Swapping residues in a minibinder against a cyclophilin-like domain

The target is a cyclophilin TM1367-like domain-containing protein from Chloroflexota.

Target sequence: MNQHKIKIKIGKIEIQGNMNGCETSIKLLDLLPIIAKVNTWGHEIYFPVGLGKEVEPNSSDIVESGSLAYWPPGDAFCIFYGKTPASTSTEIRAASPVTLLGNVLGDETVFKDVSSGEEITLERSS

Starting binder: MDPEILKEYIDFYLILLGNIREKARKAQGGPDEVIFTEADLADIRENTRIFIRQVERRLKADNQ

Computed backbone of the complex, before any changes:
């Protein structure tokens, strides 16, 4: 019973995400709600959150579109919705290994219209 | 090298360094007397290493 859903709001965008229940994802849930200004990096949104920068042993720099992740070097929550400047023709890549926290529920390509500096709200879905 | 990609790497690095500097400024309370902790220096080192690695990967990809 890992019903850890979040709501992600940026401007007109409102979409849910599912958190996978790993230790880092539970720690993030305990910080919600979060309101922050986003940065983009290709088709990645990121912003610092304050999780203490611990690296989990099973992290990877290859992700899927729609992934929600934690990037320890920036202490950042990340949303991947396409290729980044680090990606190859066949792989979506973070700048360095990230911890997978979950996935967007729905069409993550809605985030392609987001610009750096927009305000994001991250909150529990009840 | 695609100038838009290089700009993305540079902007990413500058944002990360800026966050470290701003955290240190707020902890000290003054713009001219920033003191970096050991953790701040480790963060600078790690972010610089990531930037160098990403630029090197891009240069290798351009050379095939």
């Amino acid at each position: 019973m890992n019903q850890h859903k979040i709501k992600i709001k940026i401007g007109k965008i409102e979409i849910q995400g599912n958190m996978n229940g790993c230790e880092t994802s539970i720690k993030l849930l305990d910080l919600l709600p979060i309101i922050a200004k986003v940065n983009t990096w290709g088709h990645e949104i990121y912003f610092p959150v304050g999780l203490g920068k611990e690296v989990e042993p099973n992290s990877s720099d290859i992700v899927e579109s729609g992934s929600l992740a934690y990037w320890p070097p920036g202490d950042a929550f990340c949303i991947f919705y396409g290729k980044t400047p680090a990606s190859t023709s066949t792989e979506i890549r973070a700048a360095s290994p990230v911890t997978l926290l979950g996935n967007v529920l729905g069409d993550e390509t809605v985030f392609k219209d987001v610009s750096s500096g927009e305000e994001i709200t991250l909150e529990r879905s009840s | 090298m695609d100038p838009e990609i290089l700009k993305e790497y540079i902007d990413f690095y500058l944002i990360l360094l800026g966050n470290i500097r701003e955290k240190a400024r707020k902890a000290q309370g003054g713009p001219d007397e920033v003191i970096f902790t050991e953790a701040d220096l480790a963060d600078i080192r790690e972010n610089t290493r990531i930037f160098i690695r990403q630029v090197e990967r891009r240069l290798k990809a351009d050379n095939q």

Every structure described here, and every gain, loss or tie in binding, is a computational estimate rather than a measurement.

1. Problem: The starting binder is our first template. In helix 1, E8 makes a backbone hydrogen bond to the target's W41 and leans on its P85, while L16 rests on its W71. True or false: E8→L with L16→R strengthens binding. Solution: False; predicted binding gets much weaker, and the mutant cannot be reliably placed. Arginine may be too long and charged for the spot beside W71, but either swap could be responsible.

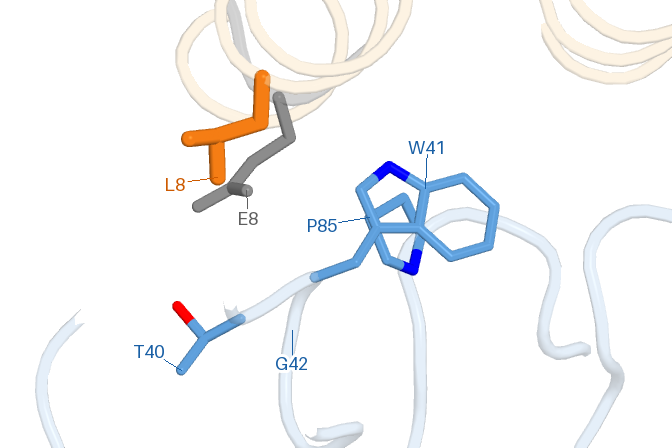
E8→L laid onto the template's pose near target W41 and P85, with the old side chain gray, the new one orange and target residues blue. Each close-up shows one of several predicted models, with close polar atoms joined by dashes; the text counts only contacts that most of the models share.

2. Problem: D43, in helix 2, forms a salt bridge with the target's K53. Is a mutant with D43→E and E8→V, beside target P85, worse at binding than the template? Solution: Yes, it is predicted to be worse, and its position is uncertain. Glutamate preserves the charge at 43, so suspicion falls on valine, a poor helix former.

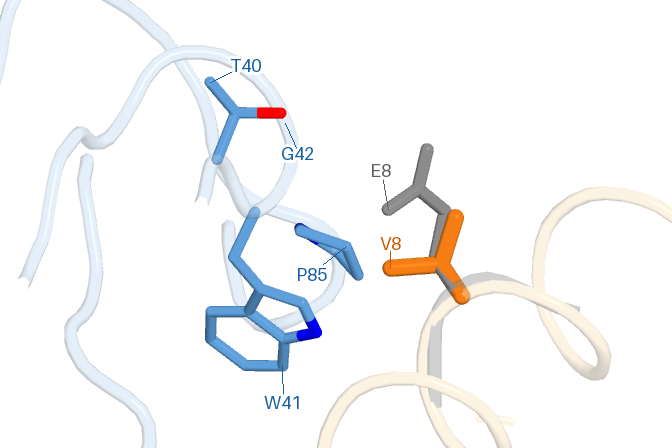
E8→V laid onto the template's pose near target W41 and P85.

3. Problem: R57, in helix 2, hydrogen-bonds to the backbone of target A86 but sits near the positively charged target R93. Could R57→M, with D43→N opposite target K53, cost the binder some grip? Solution: Yes, the predicted grip loosens, and no dependable pose emerges. Methionine removes a possible repulsion but cannot make arginine's hydrogen bond, which may matter more.

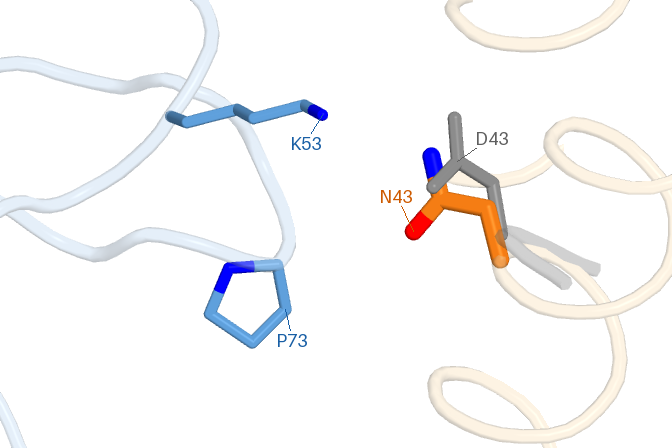
D43→N beside target K53 and P73.

4. Problem: In helix 2, R53 grazes target D61, while Q54 touches target A95 and hydrogen-bonds to its backbone. If R53→E and Q54→E were made, would binding suffer? Solution: Yes, predicted binding would suffer badly, leaving no trustworthy pose. Plausibly, one new acid repels D61 and the other is poorly solvated against A95.

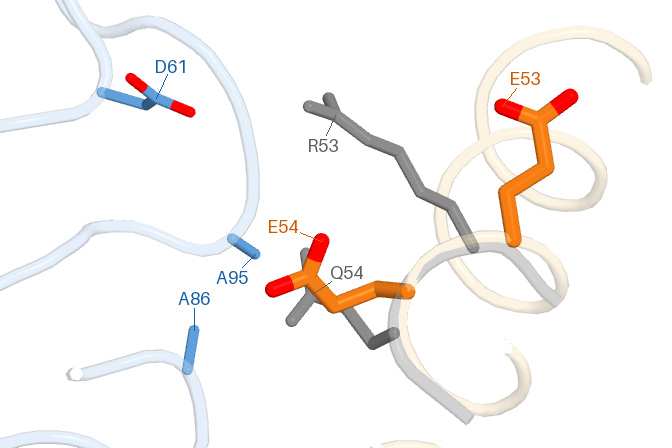
Q54→E and R53→E laid onto the template's pose near target D61, A86 and A95.

5. Problem: Return to D43 and R57, partners of target K53 and A86. True or false: D43→W with R57→Y strengthens binding. Solution: False; computed binding gets weaker. Both charged side chains become bulky rings, but without a reliable pose we cannot tell which fits poorly.

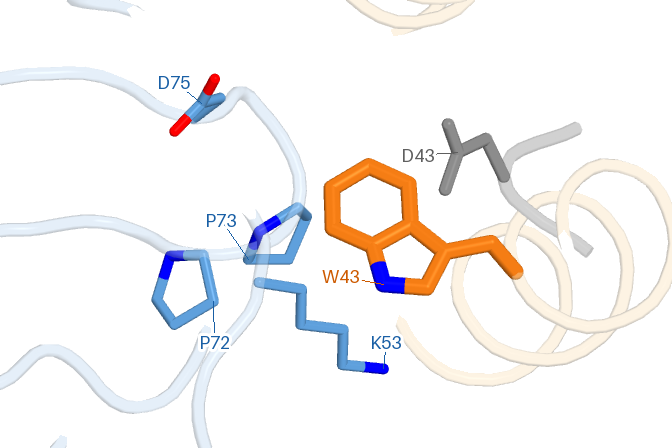
D43→W near target K53, P73 and D75.

6. Problem: Y9, in helix 1, lies against target W41 and P85 and hydrogen-bonds to the P85 backbone. A39, in helix 2, has no lasting contact. Is the Y9→F, A39→E mutant worse at binding than the template? Solution: No, it is predicted to be far better, and becomes the template. F9 loses the hydrogen bond but keeps both neighbors, while E39 brushes target K53. A plain ring may suit this nonpolar patch, and the acid may attract the lysine; their shares are unknown.

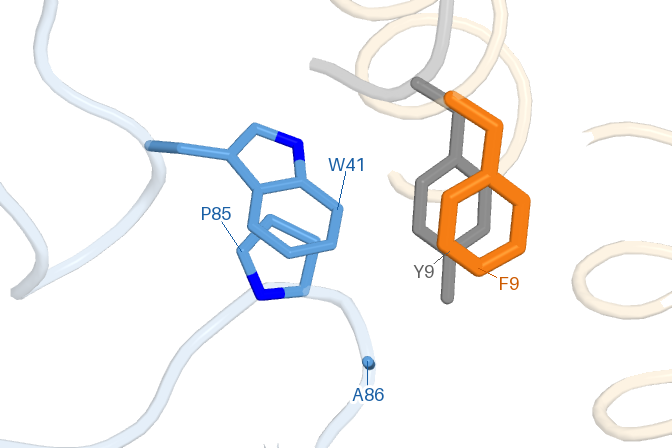
Y9→F beside target W41 and P85.

7. Problem: F12, in helix 1, nestles among target W41, Y46, W71 and A95. R58, in helix 2, hydrogen-bonds to the backbone of target P85 and S87. Could F12→Y with R58→I cost some grip? Solution: Yes, the predicted grip loosens sharply, and the placement becomes unreliable. The added hydroxyl may not fit the pocket, and isoleucine cannot replace arginine's hydrogen bonds.

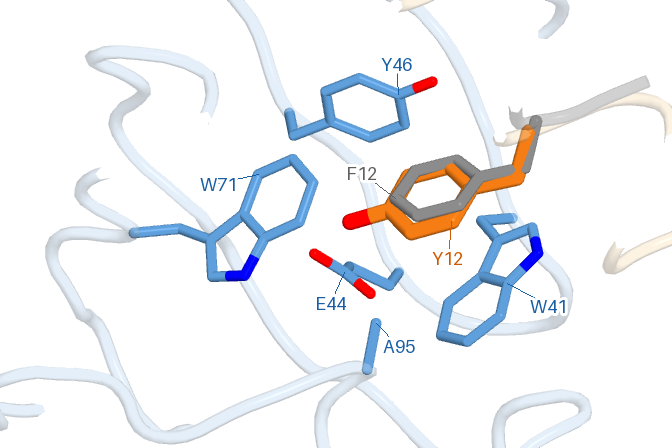
F12→Y among target W41, Y46, W71 and A95.

8. Problem: L16 touches target W71, and N47, in helix 2, hydrogen-bonds to the backbone of target P73. If L16→N and N47→I were made, would binding suffer? Solution: No, predicted binding would improve greatly, and both swaps enter the template. N16 still meets W71, and I47 covers W71 and P73, whose rings probably welcome a nonpolar partner. The binder's N19 also reaches target P48, and its E46 pairs with target K53, so the gain may have several sources.

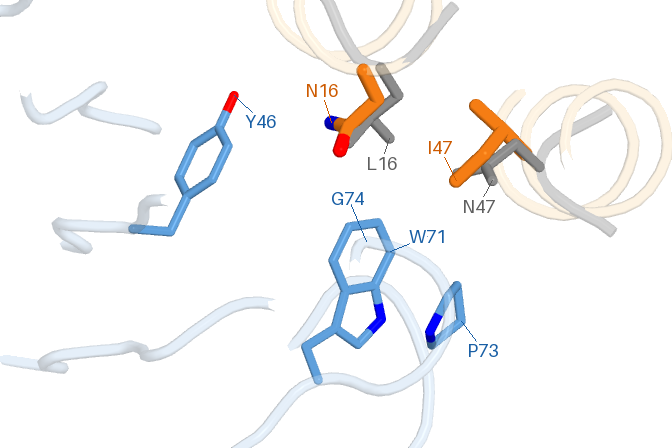
N47→I and L16→N near target Y46, W71 and P73.

9. Problem: D43 still pairs with target K53, and Q54 with the backbone of target A95. True or false: D43→Y with Q54→W strengthens binding. Solution: False; modelled binding gets weaker. Y43 hydrogen-bonds to the K53 backbone and reaches target P73 and D75, but W54 leaves A95 for target A86. The binder's R57 also loses its bond to A86, so tryptophan may be too large here.

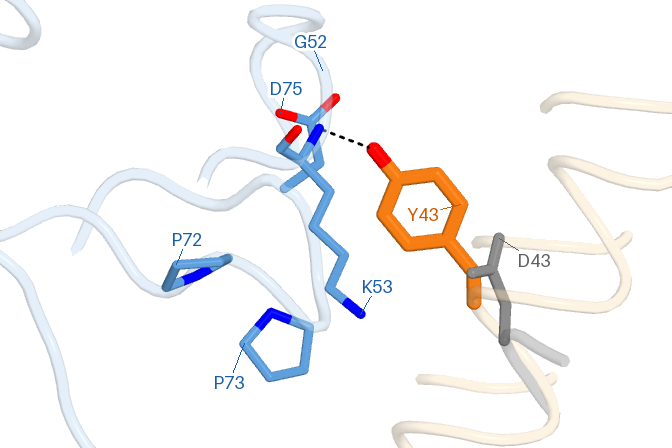
D43→Y near target K53, P73 and D75.

10. Problem: E8 adjoins target W41 and P85, and I47 covers target W71 and P73. Is the E8→I, I47→H mutant worse at binding than the template? Solution: Yes, it is predicted to be worse. H47 keeps both partners and hydrogen-bonds to the P73 backbone, but I8 loses the backbone bond to W41. The binder's I15 and N19 also shed contacts, suggesting that helix 1 sits less well.

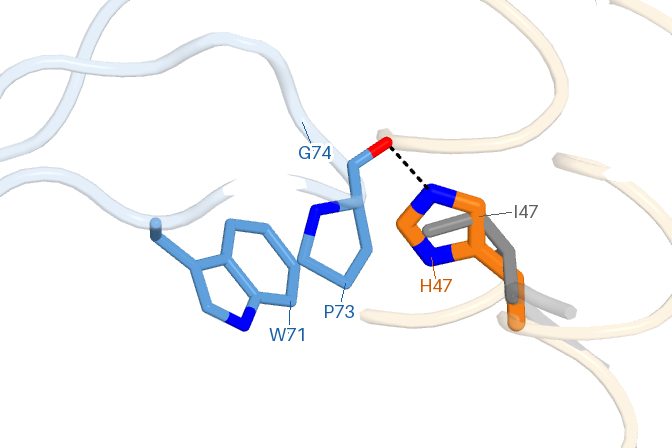
I47→H beside target W71 and P73.

11. Problem: Could E8→G, next to target W41 and P85, and D43→F, opposite target K53, cost some grip? Solution: Yes, the predicted grip loosens greatly. G8 retains the backbone bond but leaves P85, and F43 trades K53 for target P73 and G74. The binder's F12 and I15 both lose target Y46, perhaps because flexible glycine unsettles helix 1.

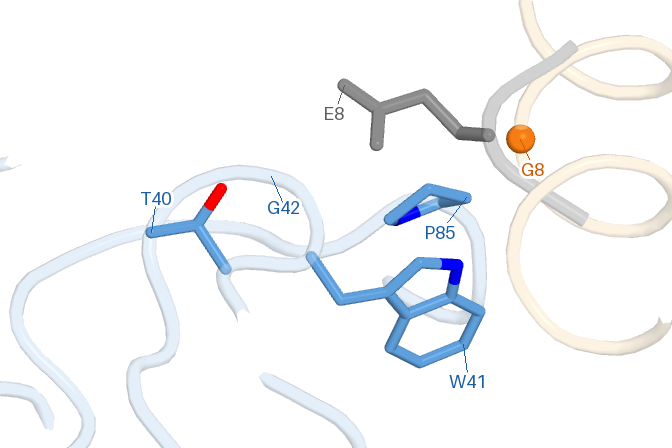
E8→G near target W41 and P85.

12. Problem: I50, in helix 2, fits among target W71, P73, A95 and S96, and R57 touches target A86 and R93. If I50→Y and R57→M were made, would binding suffer? Solution: Yes, predicted binding would suffer severely, with no credible pose. Tyrosine may overfill the site, although R57→M also appeared in an earlier weakened mutant.

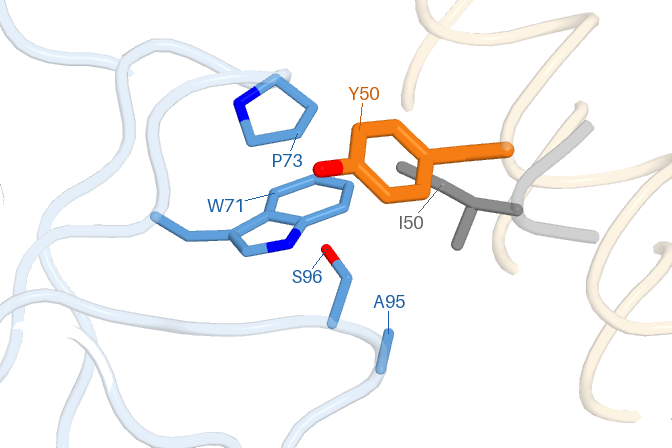
I50→Y among target W71, P73, A95 and S96.

13. Problem: I15, in helix 1, rests on target N39 and Y46, and Q54 hydrogen-bonds to the backbone of target A95. True or false: I15→D with Q54→L strengthens binding. Solution: True, predicted binding improves, and this mutant becomes the template. D15 only skims the target, while L54 spans target W41 and A95, a surface that likely suits a medium-sized nonpolar side chain. The binder's N16 and N19 gain hydrogen bonds to Y46 and N39, respectively, which may help offset R57's lost bond to target A86.

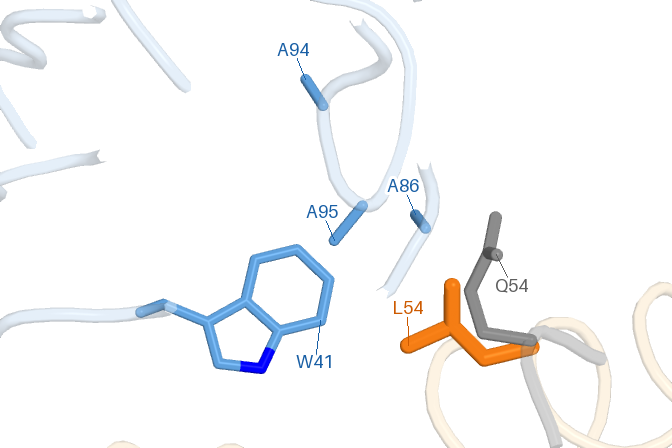
Q54→L beside target W41 and A95.

14. Problem: N19, in helix 1, hydrogen-bonds to target N39 and touches target P48, while D43 pairs with target K53. Is the N19→A, D43→E mutant worse at binding than the template? Solution: No, it is predicted to be about equivalent, and the template stays. E43 preserves the salt bridge, while A19 has no lasting contact. N19's interactions therefore seem dispensable, unless E43 compensates.

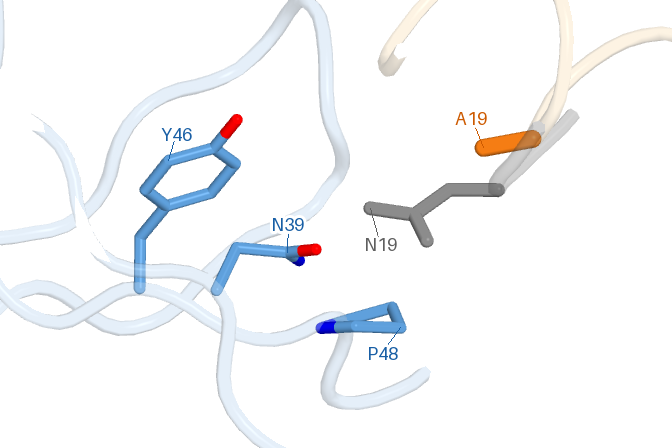
N19→A near target N39 and P48.

15. Problem: Neither G18, in helix 1, nor E56, in helix 2, keeps contact with the target. Could G18→K with E56→I cost some grip? Solution: No, the predicted grip stays much as before, and so does the template. Neither new side chain engages the target, which probably explains the tie.

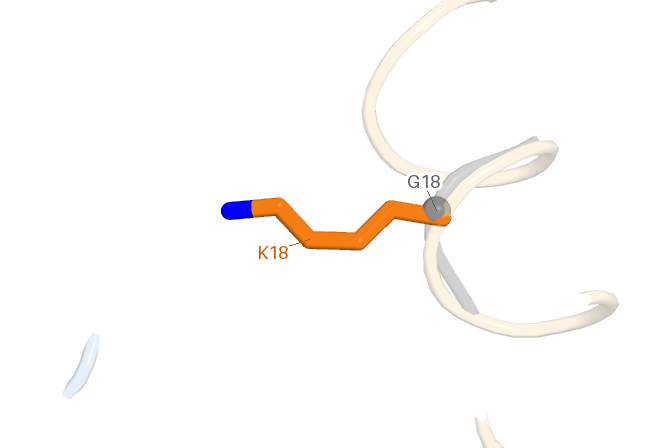
G18→K, with no target residue close enough to be drawn.

16. Problem: N16 hydrogen-bonds to target Y46 and touches target W71, and I47 covers W71 and target P73. If N16→Q and I47→M were made, would binding suffer? Solution: Yes, predicted binding would suffer. Both replacements keep these partners, yet the binder's E8 and N19 lose their hydrogen bonds to the target. The longer side chains may nudge helix 1 out of place.

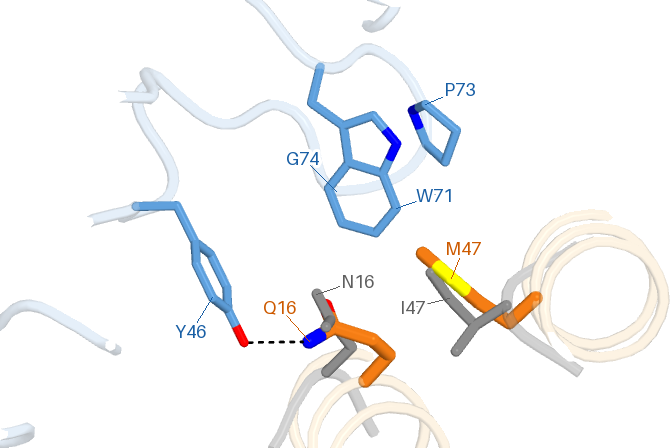
N16→Q and I47→M near target Y46, W71 and P73.

17. Problem: I47 meets target W71 and P73, and I50 meets target P73, A95 and S96. True or false: I47→L with I50→L strengthens binding. Solution: False; computed binding gets weaker. L47 loses steady contact, L50 touches only W71 and A95, and the binder's E46 also leaves P73. Leucine matches isoleucine in size, so the shape of the branching probably matters.

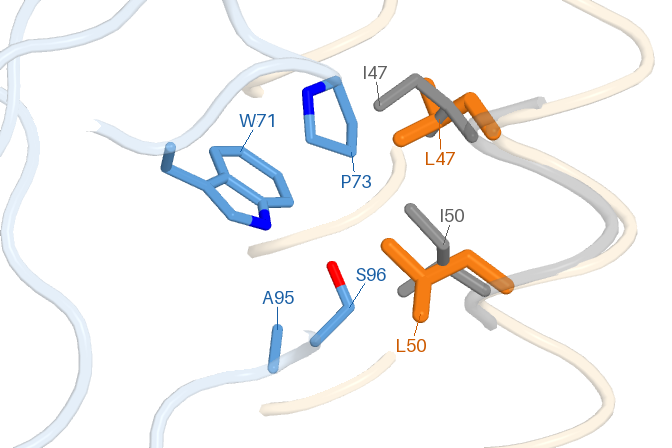
I50→L and I47→L near target W71, P73 and A95.

18. Problem: N19 contacts target N39 and P48, and R57 now forms a salt bridge with target D61. Is the N19→V, R57→Y mutant worse at binding than the template? Solution: Yes, it is predicted to be worse. V19 keeps only P48, and Y57 merely grazes target A86, T88 and R93. Since alanine at 19 was tolerated, the lost salt bridge is the likelier cause.

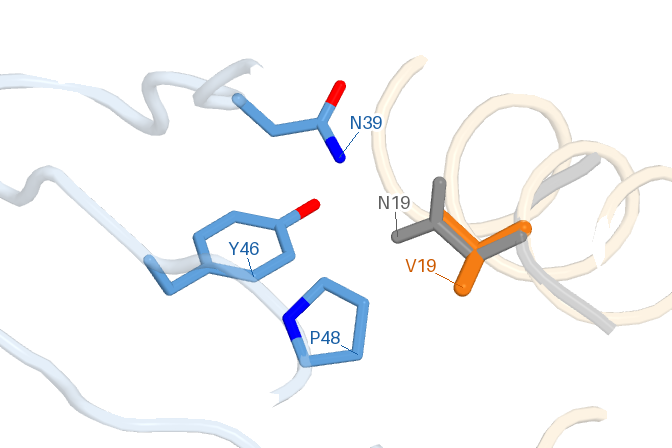
N19→V near target N39 and P48.

19. Problem: I5, in helix 1, just brushes target P85, and D43 pairs with target K53. Could I5→V with D43→Y cost some grip? Solution: No, the predicted grip is essentially unchanged, and the template stays. V5 has no lasting contact, while Y43 rests on target P73 and D75, perhaps making up for the lost salt bridge. This points to Q54→W as the likelier burden in mutant 9.

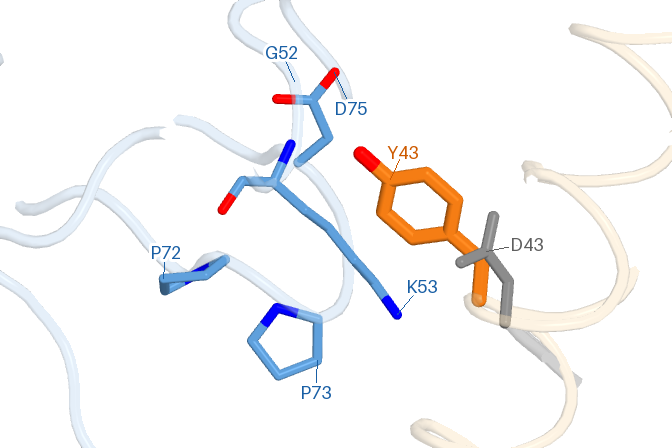
D43→Y near target K53, P73 and D75.

The best design overall is mutant 13, which carries Y9→F, I15→D, L16→N, A39→E, N47→I and Q54→L. It is predicted to bind far better than the starting binder, with a confidently modelled interface.

Final binder: MDPEILKEFIDFYLDNLGNIREKARKAQGGPDEVIFTEEDLADIREITRIFIRLVERRLKADNQ

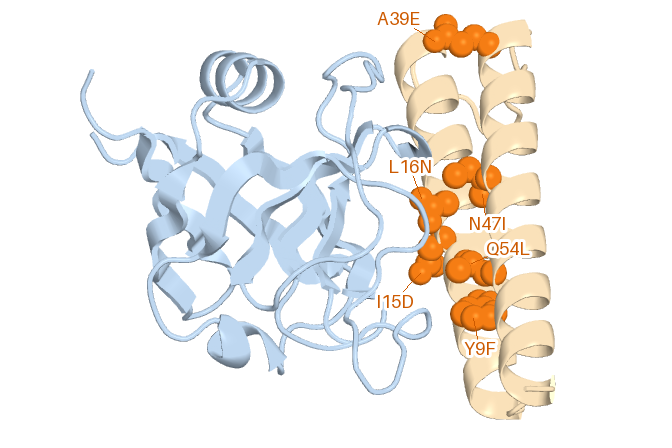
The final complex, with the target pale blue, the binder pale orange and side chains that differ from the start as orange spheres.

The predictions favor a closely fitted nonpolar center, though the swaps came in pairs and individual roles remain inferences. The binder's F9 and F12 lie against target W41, with F12 also reaching Y46 and W71. Its I47 and I50 cover target P73, and its L54 spans target W41 and A95.

Around that center, the predictions favor a short polar N16 for target Y46, E8 beside target W41 and P85, R57 for target D61, and R58 for the target's P85 backbone. Every mutant that replaced E8 or R57 fared worse. Binder positions 5, 18, 19 and 56 look more forgiving, and 43 can hold an acid or tyrosine.

The changes to avoid, on these predictions, are arginine or glutamine at 16, tyrosine at 12 or 50, glutamate or tryptophan at 54, and replacing the isoleucines at 47 and 50, even with leucines.